The target is a gamma-glutamylcyclotransferase family protein.

Target sequence: MTTLFTYGTLKRGFQNHHRIFGGYDIKITPAWTYGKLYDLGYFPALTEGNNKVYGELIEFDNPEILNRVDYLEGFKGKNHPHNYYERRMVDVFVGDDTVTAWAYFLNKSKIIESDGELITSGVW

Starting nanobody, numbered sequentially along the chain: QVQLQESGGGLVQAGGSLRLSCAASGHTGVKPPVGWFRQAPGKEREFVGAISALGDSTSYADSVKDRFTISRDNAKNTVYLEMNNLKPEDTAVYYCAAMATLFGIGTDPDEYEYWGQGTQVTVSS

The predicted pose of the binder on its target:
Amino acid sequence: MTTLFTYGTLKRGFQNHHRIFGGYDIKITPAWTYGKLYDLGYFPALTEGNNKVYGELIEFDNPEILNRVDYLEGFKGKNHPHNYYERRMVDVFVGDDTVTAWAYFLNKSKIIESDGELITSGVW
Amino acid sequence: QVQLQESGGGLVQAGGSLRLSCAASGHTGVKPPVGWFRQAPGKEREFVGAISALGDSTSYADSVKDRFTISRDNAKNTVYLEMNNLKPEDTAVYYCAAMATLFGIGTDPDEYEYWGQGTQVTVSS
Repeated sequence: MTTLFTYGTLKRGFQNHHRIFGGYDIKITPAWTYGKLYDLGYFPALTEGNNKVYGELIEFDNPEILNRVDYLEGFKGKNHPHNYYERRMVDVFVGDDTVTAWAYFLNKSKIIESDGELITSGVW
Repeated sequence: QVQLQESGGGLVQAGGSLRLSCAASGHTGVKPPVGWFRQAPGKEREFVGAISALGDSTSYADSVKDRFTISRDNAKNTVYLEMNNLKPEDTAVYYCAAMATLFGIGTDPDEYEYWGQGTQVTVSS
């Protein structure tokens, strides 16, 4: 069982959802996490922070799905020097419950380099 | 929030050359991979070529290889398609498209999320 928090193009009805998850058995639940959400135009980014960032918790058993998401996000392994996003385990909130899930983070230097704009609503 | 616009199409004689431009506007701090596609009347949209985010890798359909060249100028948010030795079968509406990721170069139109309006290229014999 793999649990992924999504806040951008992987959400239902967004650009990459069907391409990554189509044809696979998954469970989707509305959720949020602490952080800061930035708009980069073509896609968003998440940093550490104290805002609420809203998205979806996606659960699946097939480990190939996470490999496909890693490729999409440019994650090559923990602390790899060529990573674009970094994948981390974080607390994710579903109603009154807390679960631990993977989420993709972008460091501040890349946000600045991409002219990222803070999304105060926490919804992309 | 990001818009793509092609330009540079027109009428050209067989053997001639054209350069198409794909300019991005709106929130363009990110420079994703860009693909070129074309669609002739009554046919499906087909892959022409693509360029990586950094511009260090390109891919081309066999039918245009060695005649077409893709380049990019990220300071201008513009990708170019230089078409040489044009043939009547190159006649089509040409579209540029951008991926919603920085990685990979797709040949399937469904892998591209942002599309321009297209520009007509007509090659007369």

All structures and binding effects described here are computed, not measured.

## A ring at 100

What does A100F do to a CDR3 alanine that touches target Q15 and hydrogen-bonds to N16 through its backbone? It is expected to reduce affinity sharply. The mutant has no reliable docked position, perhaps because the loop runs too close to the target to fit a ring.

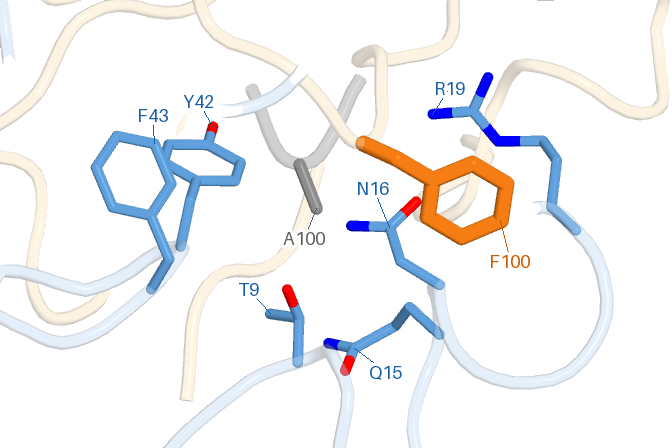
A100F near target Q15 and N16, with the old side chain gray, the new one orange and target residues blue. Each close-up shows one of several predicted models, with close polar atoms joined by dashes; the text follows the consensus of the predictions, so the two can differ.

## Tyrosine at 32

CDR1's P32 rests against target Y42, so how does P32Y fare? The modelled interface deteriorates badly, leaving the binder's placement uncertain. Tyrosine may crowd Y42, and it gives up proline's restraint on the loop.

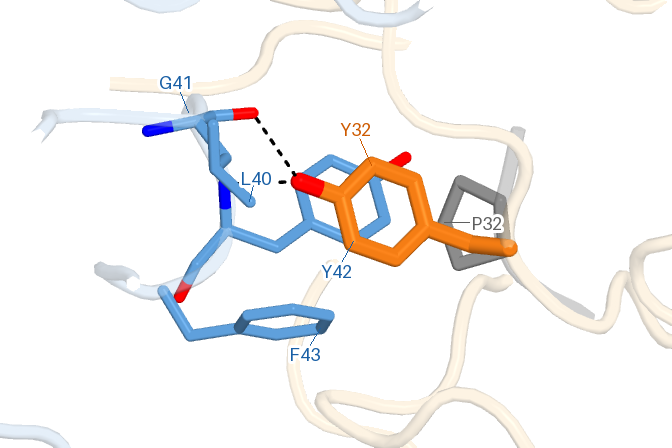
P32Y beside target Y42 and F43.

## Phenylalanine at 98

Is A98F a match for target Y42, which this CDR3 alanine also touches? A large drop in affinity is predicted, with no dependable binding mode. The space beside Y42 probably suits a methyl group better than a ring.

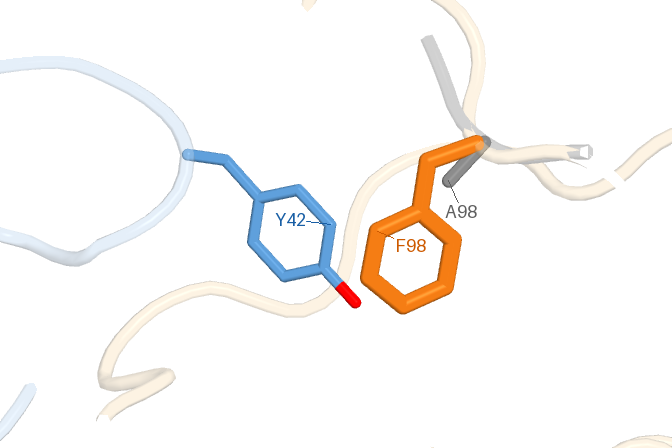
A98F, overlaid on the parent's pose, beside target Y42.

## A charge at 103

What happens when F103K replaces a CDR3 ring lying against target E73, G74 and Y84? The mutation is expected to reduce affinity, and the pose becomes uncertain. Despite the nearby glutamate, a flexible, charged lysine seems a poor substitute for a flat, nonpolar surface.

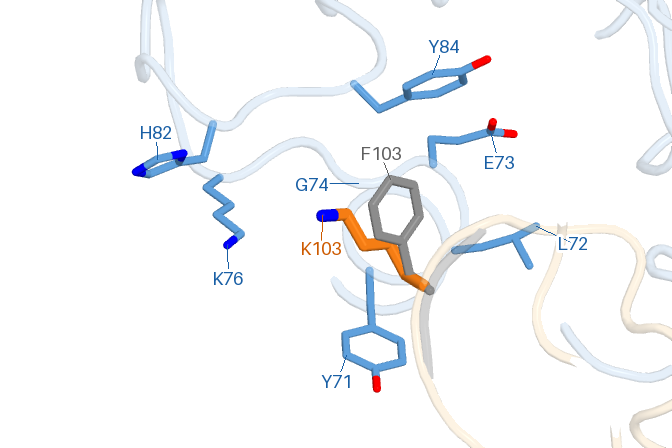
F103K near target E73, G74 and Y84.

## Proline at 102

In CDR3, L102 contacts target F43 and Y84. What does L102P change? The modelled interface improves greatly, and this mutant becomes the parent sequence.

Proline keeps both aromatic partners while its neighbours adjust. Binder H27 gains a hydrogen bond to the target's L40 backbone, and binder A100 and E113 reach target T9 and F14, although A100 and Y114 lose contacts with target Q15. Proline may hold the loop in a shape that fits.

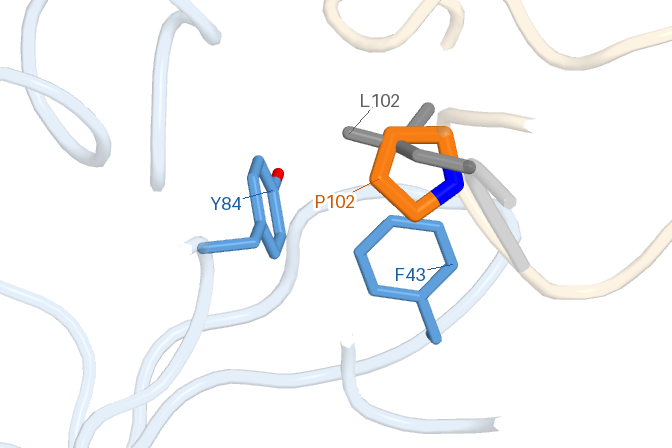
L102P against target F43 and Y84.

## Positions 29 and 109

How do G29L and P109D fare together, when G29 only grazes target L40 and E113 to D115, and P109 skims Q15? Predicted affinity falls steeply, and no convincing complex emerges. Glycine and proline both shape loops, so either replacement could be responsible.

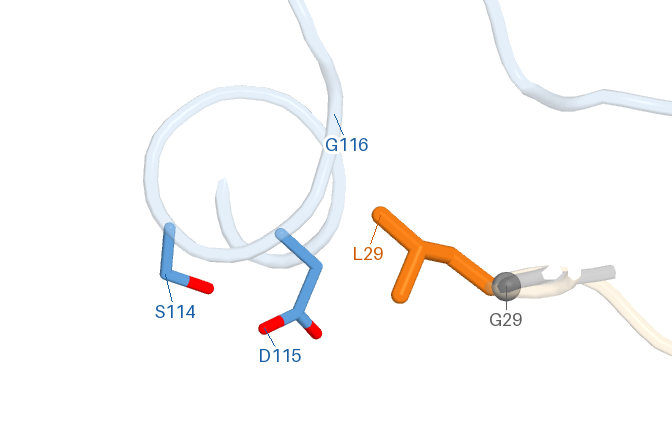
G29L near target S114, D115 and G116.

## Aspartates at 27 and 102

CDR1's H27 hydrogen-bonds to the backbone of target D39, L40 and D115 and touches G41 and E117, while P102 meets F43 and Y84. What follows from H27D with P102D? The modelled interface deteriorates severely, with no trustworthy pose. One aspartate would face acidic residues and the other aromatic rings, and either mismatch might suffice.

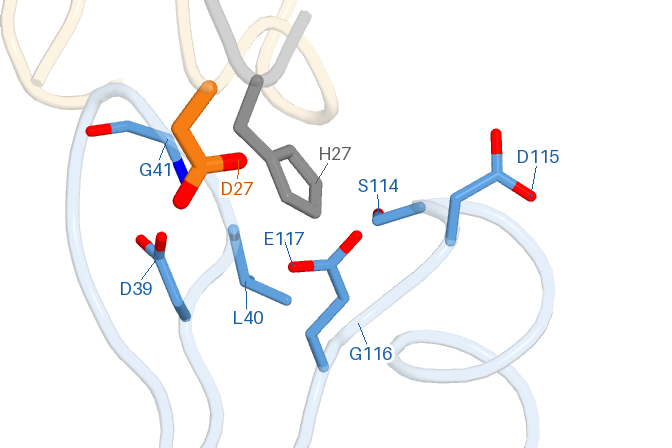
H27D, overlaid on the parent's pose, near target D39, D115 and E117.

## Positions 101 and 107

Binder T101 brushes target F43 and L72, and T107 has no lasting contact. Do T101G and T107D matter? Together they are expected to reduce affinity greatly. G101 still brushes F43 and D107 stays clear of the target, so the contacts do little to explain the loss.

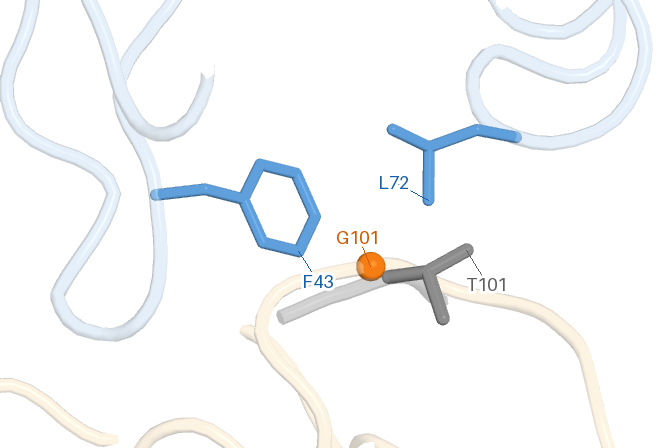
T101G near target F43 and L72.

## Smaller residues at 100 and 101

What about A100G with T101S, where the alanine now touches target T9 and the threonine lightly meets F43 and L72? The pair is expected to enhance affinity, and both mutations join the parent sequence.

The G100 backbone hydrogen-bonds to target T9 and N16, and S101 settles against L72. Binder L4 and V30 gain contact with target Y42, and P102 with E73. Smaller residues may let the loop sit closer, though neither can be credited alone.

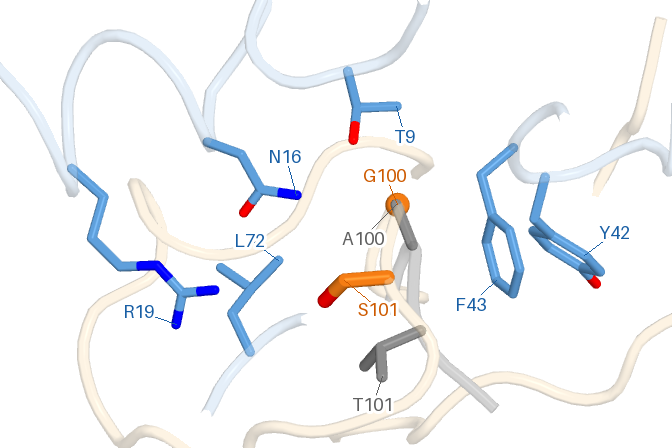
A100G and T101S near target T9, N16 and L72.

## Tryptophan at 103

F103 now lies against target L72, G74 and Y84, with a backbone hydrogen bond to L72. How does F103W compare? The modelled interface deteriorates markedly. Tryptophan keeps G74 and reaches Y71 and K76, but loses L72 and Y84, and binder L4 leaves target Y42. The larger ring apparently cannot sit where phenylalanine does.

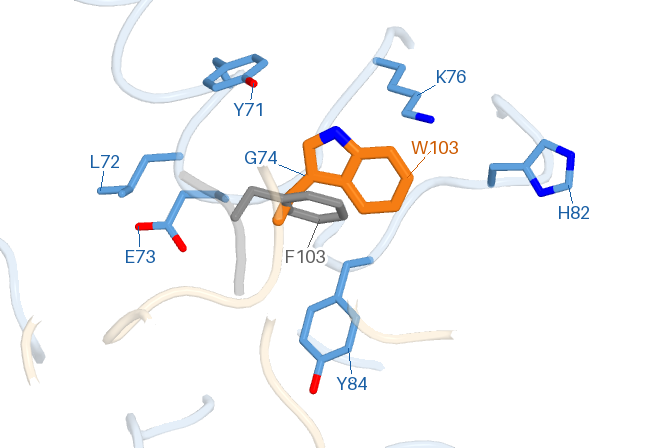
F103W among target Y71, L72, G74, K76 and Y84.

## Positions 101 and 102

Binder S101 touches target L72, while P102 nestles among F43, E73, Y84 and Y85. What comes of S101D with P102Y? Much weaker binding is predicted, without a settled pose. A charge beside leucine could be costly, as could a bulky ring in place of proline.

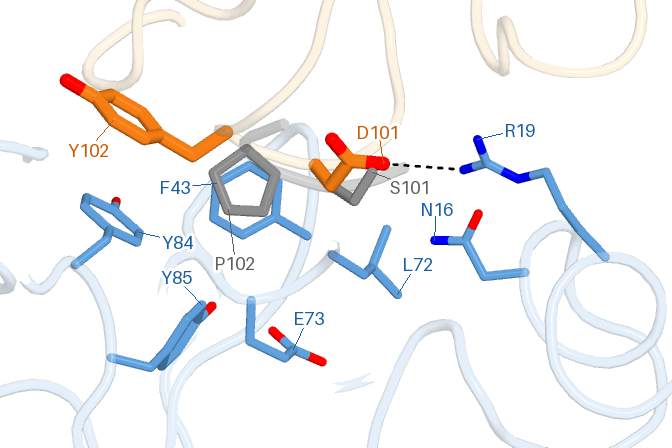
S101D and P102Y near target F43, L72, E73, Y84 and Y85.

## Aspartate at 105

Does I105D make a difference at a CDR3 position with no stable target contact? The modelled interface improves, and the mutation is carried into the parent sequence.

D105 hydrogen-bonds to target Y71, plausibly turning an idle nonpolar residue into a useful polar one. Binder V30 gains a backbone hydrogen bond to target L40 as H27 loses its own. The contact of binder L4 with target Y42 and a salt bridge from binder E111 to target R19 also go.

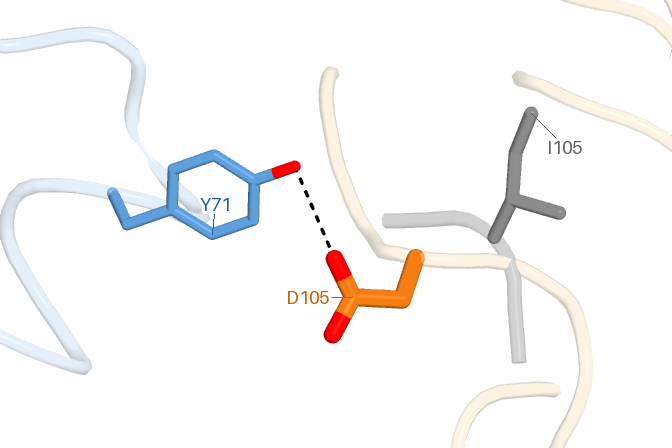
I105D beside target Y71.

## Tyrosine at 103

F103Y adds one hydroxyl to the ring that contacts target L72, G74 and Y84. What is its effect? It is expected to reduce affinity. The backbone bond to L72 and the packing against L72 and G74 survive, but Y84 is lost. As with lysine and tryptophan, the replacement seems to fit this patch less well than phenylalanine.

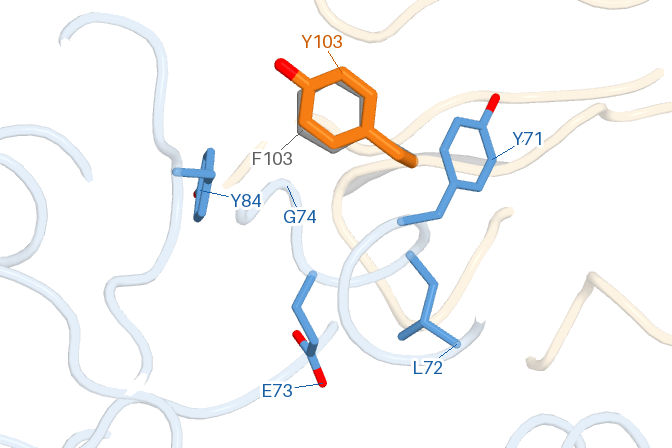
F103Y near target L72, G74 and Y84.

## Leucine at 114

CDR3's Y114 leans on target Y42 and hydrogen-bonds to its backbone, so what does Y114L do? The modelled interface deteriorates. Leucine still touches Y42 but has no hydroxyl for that bond, which is the likely cost. Binder E113 gains a bond to the target's N16 backbone, while binder V30 and D105 lose theirs to target L40 and Y71.

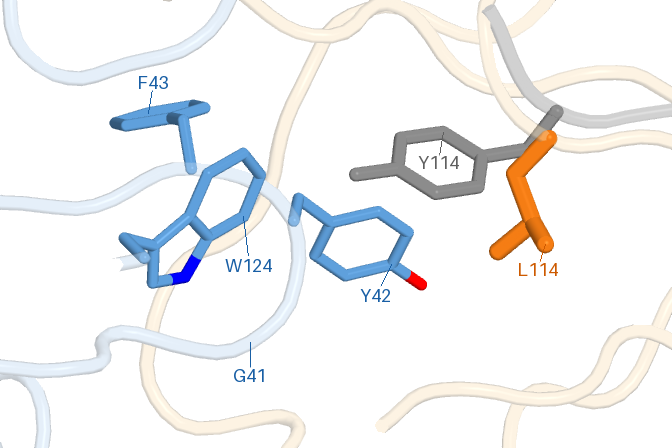
Y114L beside target Y42.

## Leucine at 102

How does P102L, which restores the starting residue, behave where proline meets target F43, E73, Y84 and Y85? Affinity is expected to fall a long way, and the docking becomes unreliable. Proline wins this comparison in both backgrounds, suggesting that its compact, rigid ring offers something beyond nonpolar contact.

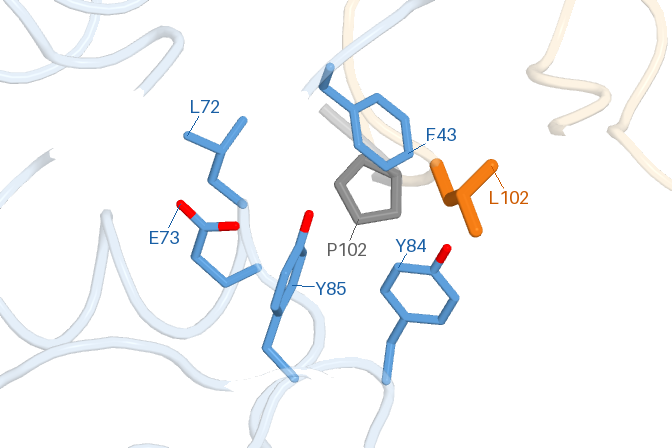
P102L among target F43, E73, Y84 and Y85.

## Glycine at 101

What happens when S101G removes the side chain touching target L72? Predicted affinity is essentially unchanged, and the parent sequence keeps serine. Glycine only skims target N16, F43 and L72, so the serine side chain appears to contribute little. This casts some suspicion on T107D in the earlier pairing with T101G, though the background differed.

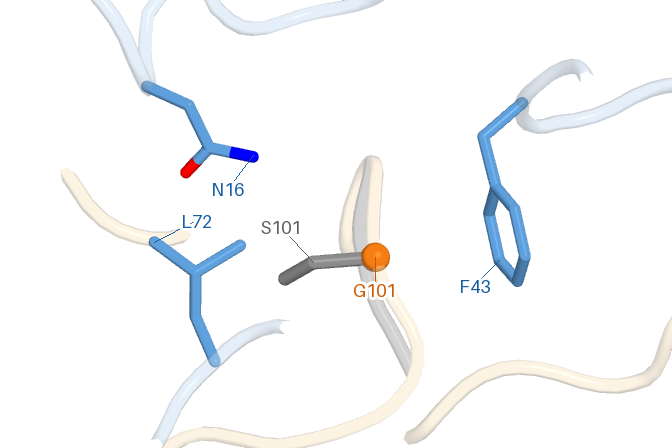
S101G near target N16, F43 and L72.

## Positions 30 and 112

CDR1's V30 contacts target L40, Y42 and F43, while CDR3's Y112 hardly reaches Q15. How do V30Q and Y112H fare? The pair is expected to reduce affinity.

Q30 keeps the backbone bond to target L40 and adds hydrogen bonds to Y84 and S114, but leaves Y42. H112 stays peripheral. Binder F103 gains target E73, and D105 loses its bond to Y71. The new polar contacts may not repay what is lost, but the mutations' effects cannot be separated.

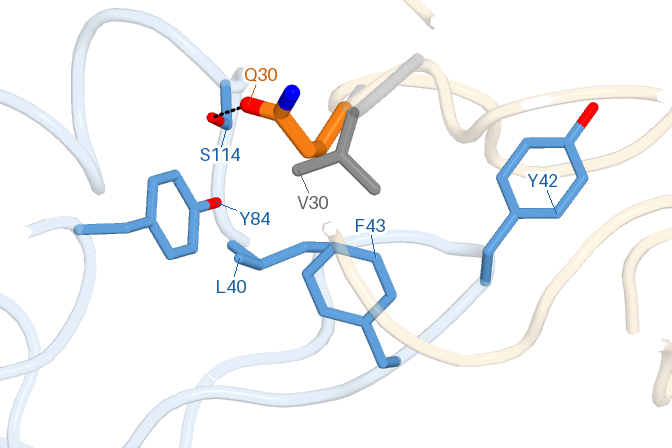
V30Q among target L40, Y42, F43, Y84 and S114.

## Positions 105 and 112

With binder D105 hydrogen-bonded to target Y71 and Y112 just grazing Q15, what do D105T and Y112G do? The modelled interface deteriorates sharply. Threonine makes only a faint contact with Y71, and G112 remains marginal, although binder D110 and E113 gain hydrogen bonds to target Q15 and N16. The lost Y71 bond may matter, as may a looser loop with glycine.

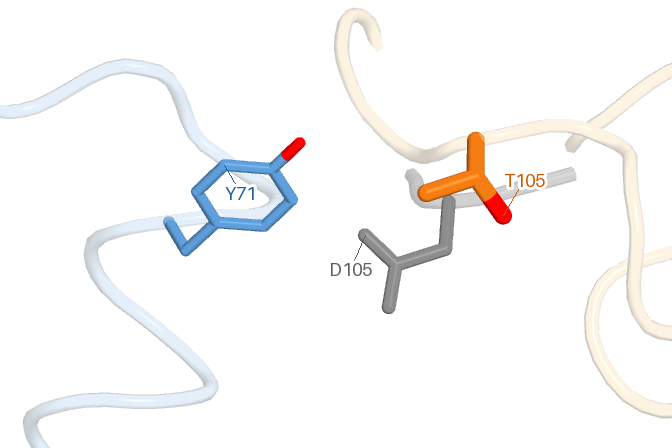
D105T beside target Y71.

## What this target wants

The best design carries A100G, T101S, L102P and I105D. Its interface is confidently modelled, and its predicted affinity is far better than that of the starting nanobody.

Final sequence: QVQLQESGGGLVQAGGSLRLSCAASGHTGVKPPVGWFRQAPGKEREFVGAISALGDSTSYADSVKDRFTISRDNAKNTVYLEMNNLKPEDTAVYYCAAMGSPFGDGTDPDEYEYWGQGTQVTVSS

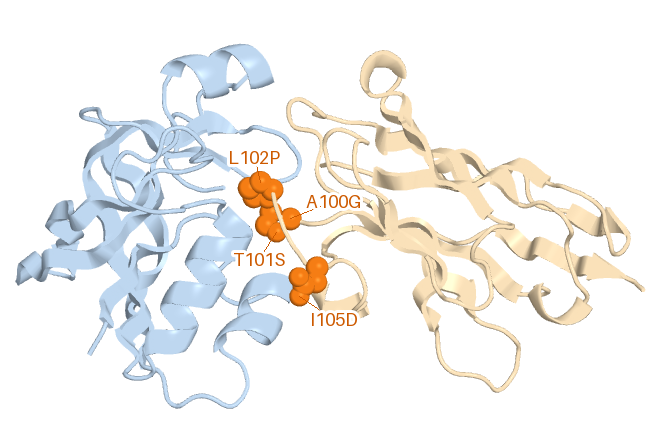
The final complex, with the target pale blue, the binder pale orange and side chains that differ from the start as orange spheres.

The predictions favor a compact CDR3 stretch against the target. That means glycine at 100, whose backbone bonds to target T9 and N16, with serine or glycine at 101. Position 102 suits proline, set among target F43, Y84 and Y85, and 103 suits phenylalanine against L72, G74 and Y84. At 105, the models prefer an aspartate that bonds to target Y71.

Target Y42 is the other focus, surrounded by binder V2, V30, P32, A98 and Y114. The predictions favor small residues at 32 and 98, and a tyrosine at 114 that both packs and hydrogen-bonds. Nearby, binder H27 bonds to the target's D39 and D115 backbone, though H27 and V30 were only changed in paired mutants.

The models disfavor bulky aromatics at 32, 98 and 100, leucine at 102, and lysine, tryptophan or tyrosine at 103. Aspartates at 27, 101, 102, 107 and 109 all appeared in poorly performing pairs, so they call for caution without being individually to blame.